Interviewer: The target is an anti-sigma factor antagonist: MIRISKDQNGYLLVTLDITEANLNNSEQFKEELIQLINDHNKKIVIDMGMIDYMDSSFLGALVSGLKHAMSVKSDVVLVCLGRDIYDLFTLIRLDKVFKIYDNFDEVLIAG

The starting nanobody, numbered sequentially along its chain, is: DVQLVESGGGLVQPGGSLRLSCAASGFTISPYTLSWFRQAPGKEREFIGAIKAEGNKTYYADSEKGRFTISRDNSKNTLYLQMNSLRPEDTAVYYCAALRIGPGGVVDALRYWGQGTLVTVSS

Backbone model:
Amino acid sequence: MIRISKDQNGYLLVTLDITEANLNNSEQFKEELIQLINDHNKKIVIDMGMIDYMDSSFLGALVSGLKHAMSVKSDVVLVCLGRDIYDLFTLIRLDKVFKIYDNFDEVLIAG
Amino acid sequence: DVQLVESGGGLVQPGGSLRLSCAASGFTISPYTLSWFRQAPGKEREFIGAIKAEGNKTYYADSEKGRFTISRDNSKNTLYLQMNSLRPEDTAVYYCAALRIGPGGVVDALRYWGQGTLVTVSS
């Protein structure tokens, strides 16, 4: 479900092949994300642009992935959040936990 | 009216040098991280490097080593890219960008892009 799109400047840009991020796919996502972090010595940038809906199970999977990345001195960065998803993150204050940018180019600018 | 405008592009021979400028109007560049990108025909846009507001620290794409130098002059509200030892593969449209992350994080970010200037390296 996770596909590598770009590999640049120590960042690995990945896309998700889902539009609804929910209980049905959160455990698989978490396992794939953790494996990706372990297999690559790079910070992971997740393009959230295809995601229209996200529940608490998937949010928990994202937080678990970030915690794992930080434990190995990596990071999980999010880009391309739609308005509804961004509003959800703001509501539960995950916008203060994750680095969020409009797109991959801004991740590179911010370095 | 907020703009970034690149200039200084043109035709240059291989091995030559060119200096690009990116002039900002409608805002001051001093608190912004400024950057250069380029896009060659048929290719994805490519990060060249950036210069941070604090301390004028520069960093460059891993693929770009030593031929290009980024600088800024806050008094002229202008970003520069000095390109030396130019090669035909440096032919591209060059873009500048400005990014400022506010105290509330990316929700307060200010972001601007220029329209590009064409550089052609050919005999």

Designer: All structures and outcomes here are computed predictions rather than measurements, and real binding may differ.

Interviewer: What does L99Y do in the binder's CDR3?

Designer: It is predicted to be severely damaging. Binder Leu99 rests against target Glu106 and Ile109, whereas the tyrosine variant cannot be placed on the target with confidence. The larger ring may not fit the space leucine fills. The starting design remains the current lead.

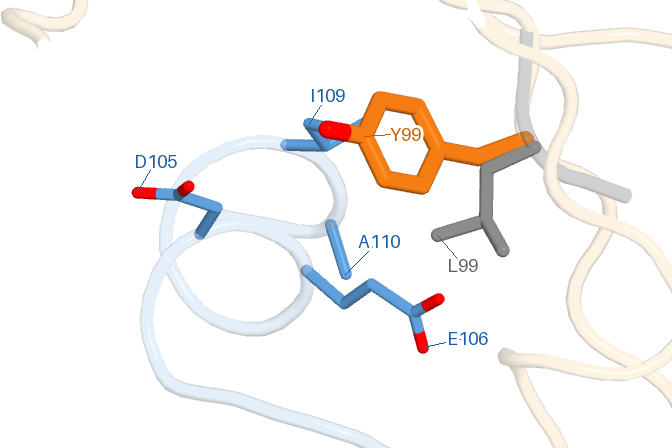
L99Y is overlaid on the earlier pose, with the old side chain gray, the new one orange, and target Asp105, Glu106, Ile109 and Ala110 blue. Throughout, dashed lines are the polar contacts of just the one model drawn; the text follows the consensus of the predictions, so the two can differ.

Interviewer: And V107S, further along that loop?

Designer: Predicted affinity is higher, and this variant becomes the current lead. Binder Val107 lies against target Tyr86, and so does the serine, so the contacts don't explain the gain. One possibility is that valine, which branches close to the backbone, constrains the loop in an unhelpful way.

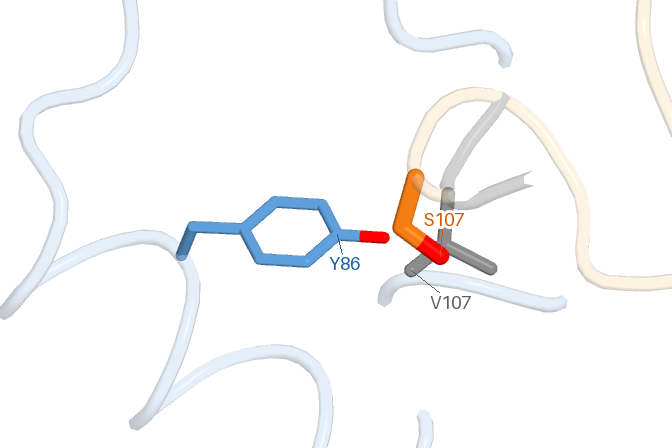
V107S is shown beside target Tyr86.

Interviewer: How does I101Y, also in CDR3, fare?

Designer: Predicted binding is much weaker, so the isoleucine stays. Both side chains contact the target's own Tyr101, and the new tyrosine adds a hydrogen bond to target Glu106. Elsewhere, though, binder Arg111 loses its salt bridge with target Asp102, binder Ser35 leaves target Ile109, and binder Asp62 loses a hydrogen bond to the backbone of target Asn9. Making room for the ring seems to cost more than one new bond repays.

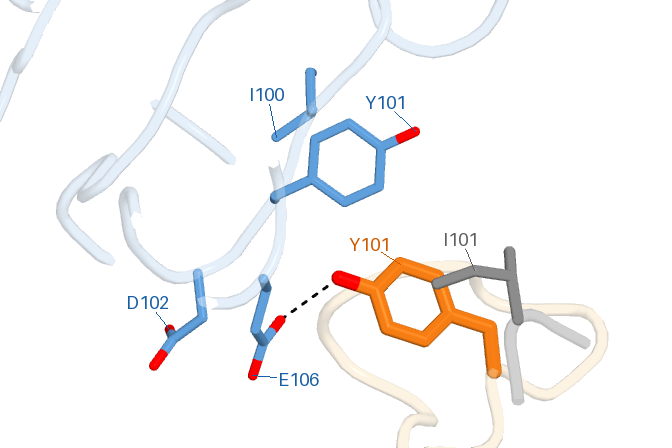
I101Y is shown with target Ile100, Tyr101, Asp102 and Glu106.

Interviewer: What about I101L at the same position?

Designer: That is predicted to be tolerated, with no clear gain. Leucine meets target Tyr101 as isoleucine does, which suggests that a medium-sized aliphatic side chain suits this aromatic neighbour whichever way it branches. The current lead keeps Ile101.

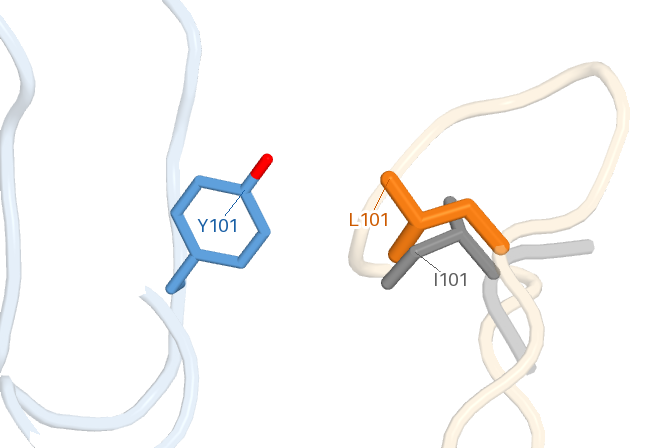
I101L is shown next to target Tyr101.

Interviewer: What happens with L99G?

Designer: Predicted affinity is far lower, and the mutation is dropped. Glycine removes the side chain that meets target Glu106 and Ile109, and no reliable binding arrangement emerges. Lost hydrophobic packing and a more flexible backbone could both contribute.

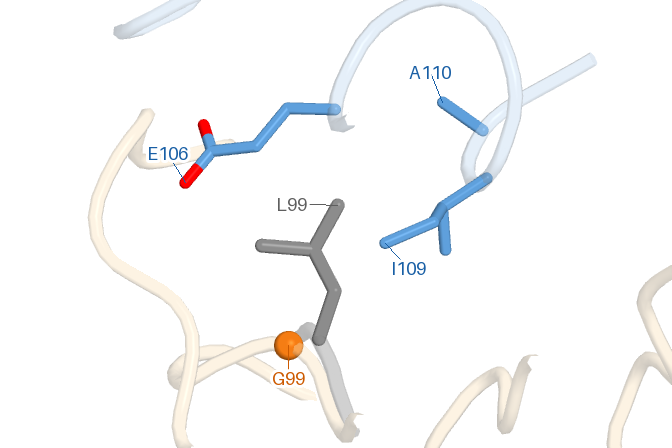
L99G is overlaid on the earlier pose, near target Glu106, Ile109 and Ala110.

Interviewer: And L99H?

Designer: It too is predicted to be very damaging. The binder's placement becomes uncertain, so nothing dependable replaces leucine's contacts with target Glu106 and Ile109. Histidine is closer to leucine in size, but flat and polar. Together with tyrosine and glycine, it suggests that this site needs both the size and the aliphatic character of binder Leu99, which is retained.

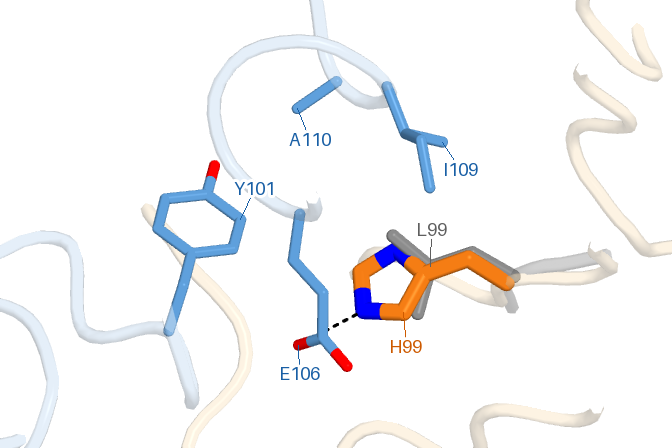
L99H is shown with target Tyr101, Glu106, Ile109 and Ala110.

Interviewer: What does V106S do in CDR3?

Designer: It is predicted to be advantageous, and it joins V107S in the current lead. Binder Val106 sits against target Tyr86, Ile100 and Tyr101. Serine instead contacts target Lys99 and Tyr101 and forms a hydrogen bond to the backbone of Ile100. Binder Leu99 also reaches target Ala110, and binder Trp113 reaches target Ile109. A small polar residue apparently suits this spot because the target's backbone offers a bonding partner among the hydrophobic side chains.

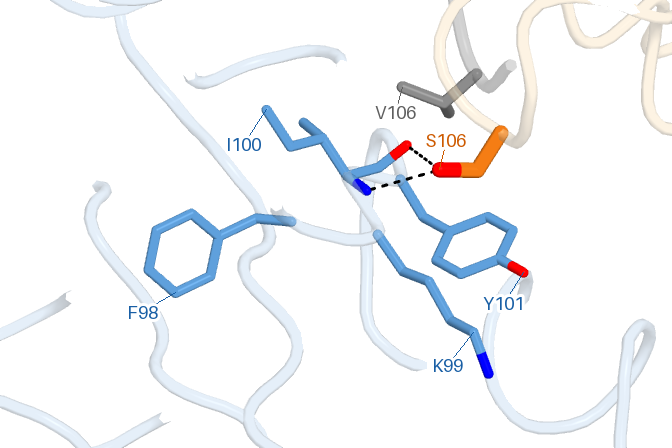
V106S is shown with the old binder overlaid on the new pose, beside target Phe98, Lys99, Ile100 and Tyr101.

Interviewer: How about S35R in CDR1?

Designer: Predicted binding is far weaker, so serine stays. Binder Ser35 is one of several residues surrounding target Ile109, and with arginine there is no trustworthy model of the complex. A long, charged side chain is probably hard to accommodate against that hydrophobic residue.

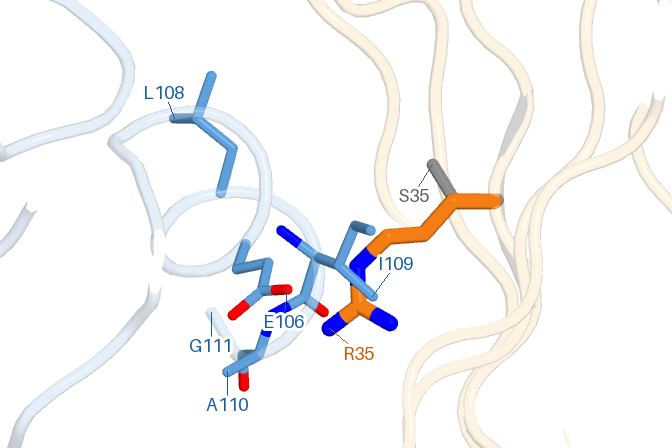
S35R is overlaid on the earlier pose, with target Glu106, Leu108, Ile109, Ala110 and Gly111.

Interviewer: What comes of Y59Q in CDR2?

Designer: Predicted affinity is about the same, and the current lead keeps tyrosine. Binder Tyr59 hydrogen-bonds to the backbone of target Leu108, Ile109 and Gly111, and leans on Gly111. Glutamine only grazes target Asn9 and Gly111, but binder Lys52 gains a hydrogen bond to the Gly111 backbone. That may compensate by holding the end of the target chain another way.

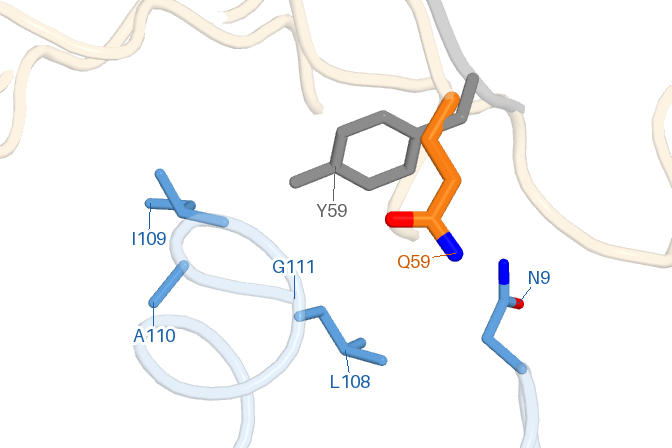
Y59Q is shown with target Asn9, Leu108, Ile109, Ala110 and Gly111.

Interviewer: And S35L, back in CDR1?

Designer: The mutation is predicted to be highly damaging and is not kept. Where serine fits against target Ile109, leucine leaves the binder without a convincing position. Since a hydrophobic replacement fares as poorly as a charged one, limited room is the likeliest explanation.

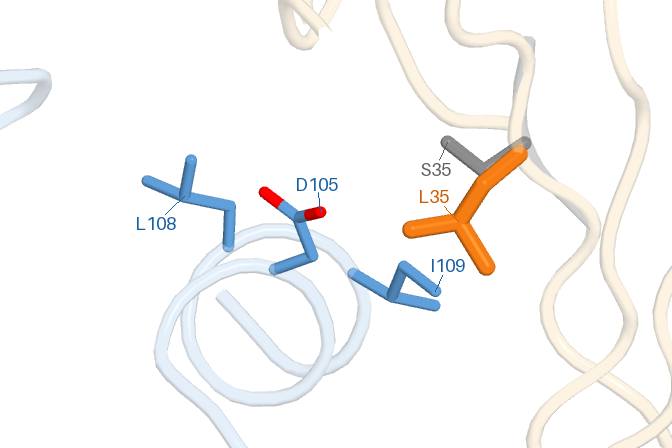
S35L is overlaid on the earlier pose, near target Asp105, Leu108 and Ile109.

Interviewer: What is the effect of S107L in CDR3?

Designer: Predicted binding is essentially unchanged. In the current lead, binder Ser107 only brushes target Tyr86, Asp95, Lys96 and Ile100. Leucine makes fuller contact with Tyr86, Asp95 and Ile100, yet the extra packing brings no evident benefit, so serine remains.

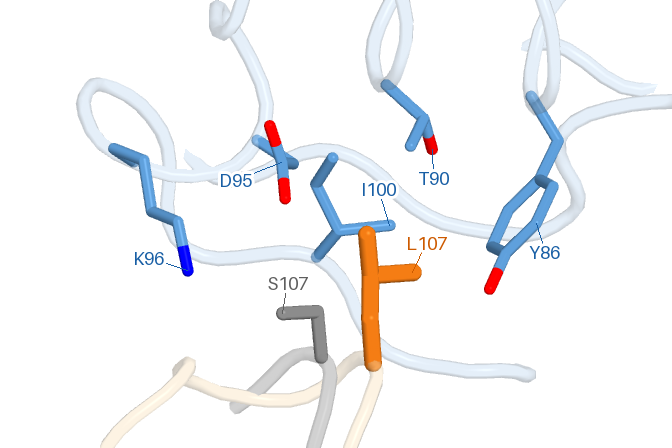
S107L is shown with target Tyr86, Thr90, Asp95, Lys96 and Ile100.

Interviewer: How does T33I in CDR1 compare?

Designer: It is predicted to be tolerated, but is not carried forward. Threonine and isoleucine both touch target Ile109, so the threonine hydroxyl appears dispensable. Binder Ser106 loses contact with target Lys99, and binder Trp113 with target Ile109, at no apparent net cost.

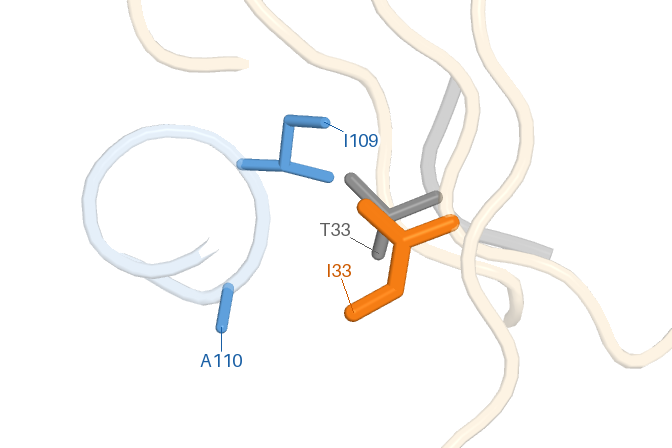
T33I is shown beside target Ile109 and Ala110.

Interviewer: What about D108N in CDR3?

Designer: Predicted affinity holds level, and the current lead stands. Neither binder Asp108 nor the asparagine keeps a consistent contact with the target, which may be why removing the charge matters so little. The contact between binder Ser106 and target Lys99 disappears here as well.

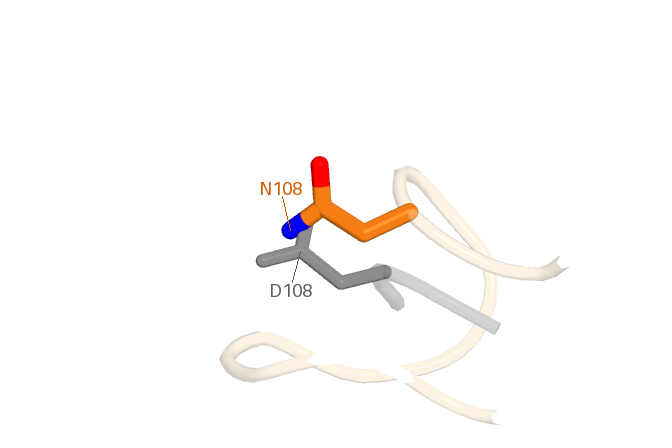
D108N is shown with no target residue close enough to draw.

Interviewer: And S107G?

Designer: This is predicted to be neutral, so serine is retained. Its light contacts with target Tyr86, Asp95, Lys96 and Ile100 shrink to a faint touch on Tyr86. With glycine, serine and leucine all comparable, the earlier gain may have come from removing valine, although valine was only compared before binder position 106 changed.

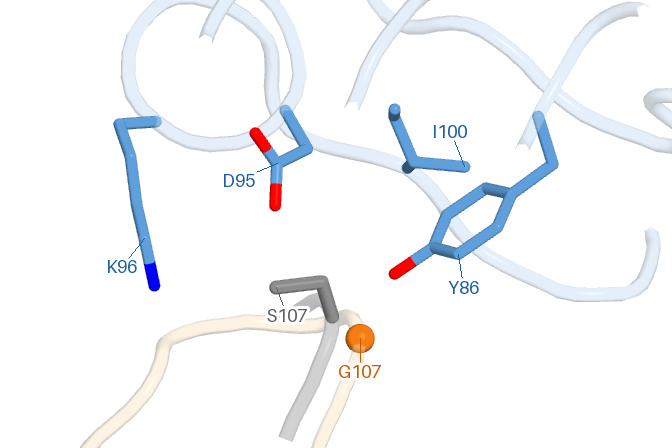
S107G is shown with target Tyr86, Asp95, Lys96 and Ile100.

Interviewer: What does S106I do next door?

Designer: Predicted binding is weaker, and Ser106 stays in the binder. Isoleucine lies against target Tyr86, Ile100 and Tyr101, as valine did, and gives up the hydrogen bond to the Ile100 backbone. Binder Leu99 also loses target Ala110, and binder Trp113 loses target Ile109. This reversal supports the idea that backbone bonding is worth more here than hydrophobic bulk.

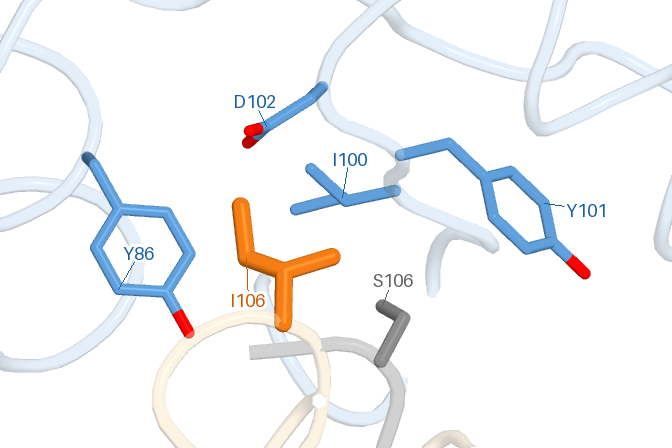
S106I is shown with the old binder overlaid on the new pose, beside target Tyr86, Ile100, Tyr101 and Asp102.

Interviewer: How does A97G, at the base of CDR3, turn out?

Designer: Predicted affinity is much lower, so alanine is kept. Binder Ala97 only skims target Ile109, and glycine has no lasting contact. Further along the loop, binder Leu99 loses target Ala110, and binder Ser106 loses its packing against target Lys99 and Tyr101. The alanine may support the shape of CDR3, which would make it more important than its slight contact suggests.

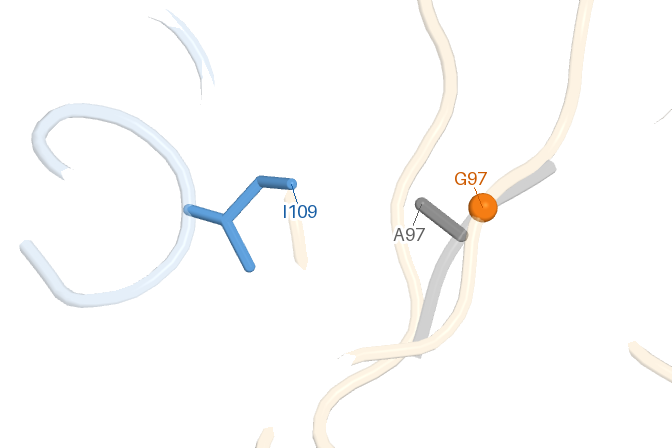
A97G is shown near target Ile109.

Interviewer: What happens with A109V in CDR3?

Designer: Predicted binding is stronger, making this variant the current lead. Binder Ala109 has no regular contact with the target, and valine just reaches target Ile100. Meanwhile, binder Ser106 gains a hydrogen bond to the backbone of target Phe98 and loses contact with target Tyr101. The benefit may be largely indirect, with valine settling the loop so that the serine bonds more fully.

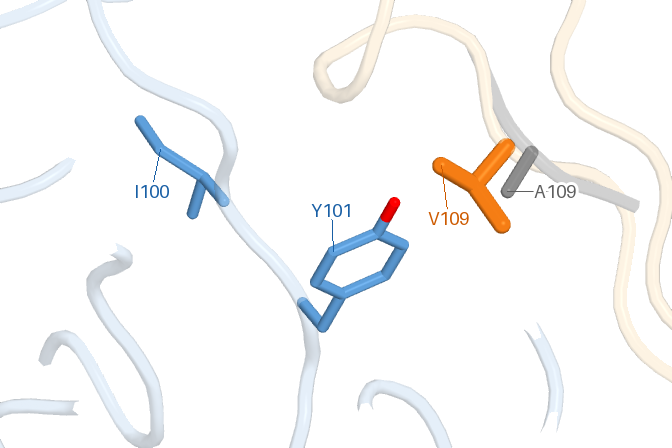
A109V is shown with target Ile100 and Tyr101.

Interviewer: Which design is best overall?

Designer: It is V106S+V107S+A109V, with far higher predicted affinity than the start and a confidently modelled interface. Its sequence is: DVQLVESGGGLVQPGGSLRLSCAASGFTISPYTLSWFRQAPGKEREFIGAIKAEGNKTYYADSEKGRFTISRDNSKNTLYLQMNSLRPEDTAVYYCAALRIGPGGSSDVLRYWGQGTLVTVSS

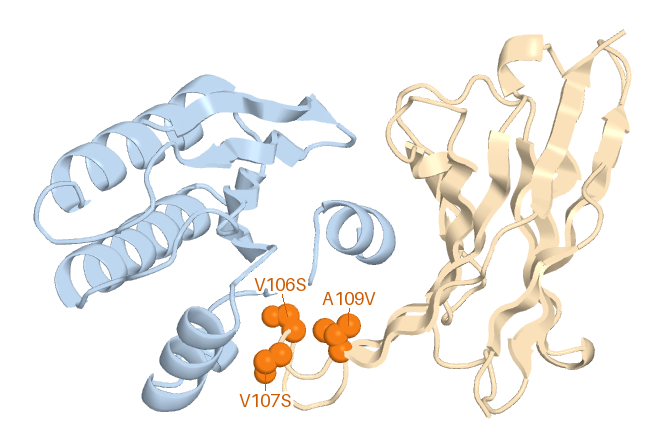
The whole final complex is shown with the target pale blue, the binder pale orange, and the side chains changed by V106S+V107S+A109V as orange spheres.

Interviewer: So what does this target want from a binder?

Designer: The predictions favor a close fit around target Ile109, supplied by binder Thr33, Ser35, Phe37, Leu99 and Trp113, with binder Phe47 against neighbouring target Leu108. In the binder, they favor leucine at 99, a small residue at 35, alanine over glycine at 97, and isoleucine or leucine at 101 to meet target Tyr101.

Around that core, the modelled salt bridges join binder Glu44 to target Lys6, binder Arg45 to target Asp105, and binder Arg111 to target Asp102 and Glu106, though no variant tests them directly. Binder Tyr59 bonds to the backbone at the target's end, and binder Tyr60 and Asp62 hold target Asn9. In CDR3, the predictions favor valine at 109 and serine at 106, which bonds to the backbone of target Phe98 and Ile100.

Binder positions 33, 59 and 108 accept the replacements tried, and 107 accepts serine, glycine or leucine. The predictions argue against bulk at 35, rings at 99, tyrosine at 101, glycine at 97 or 99, valine or isoleucine at 106, and probably valine at 107.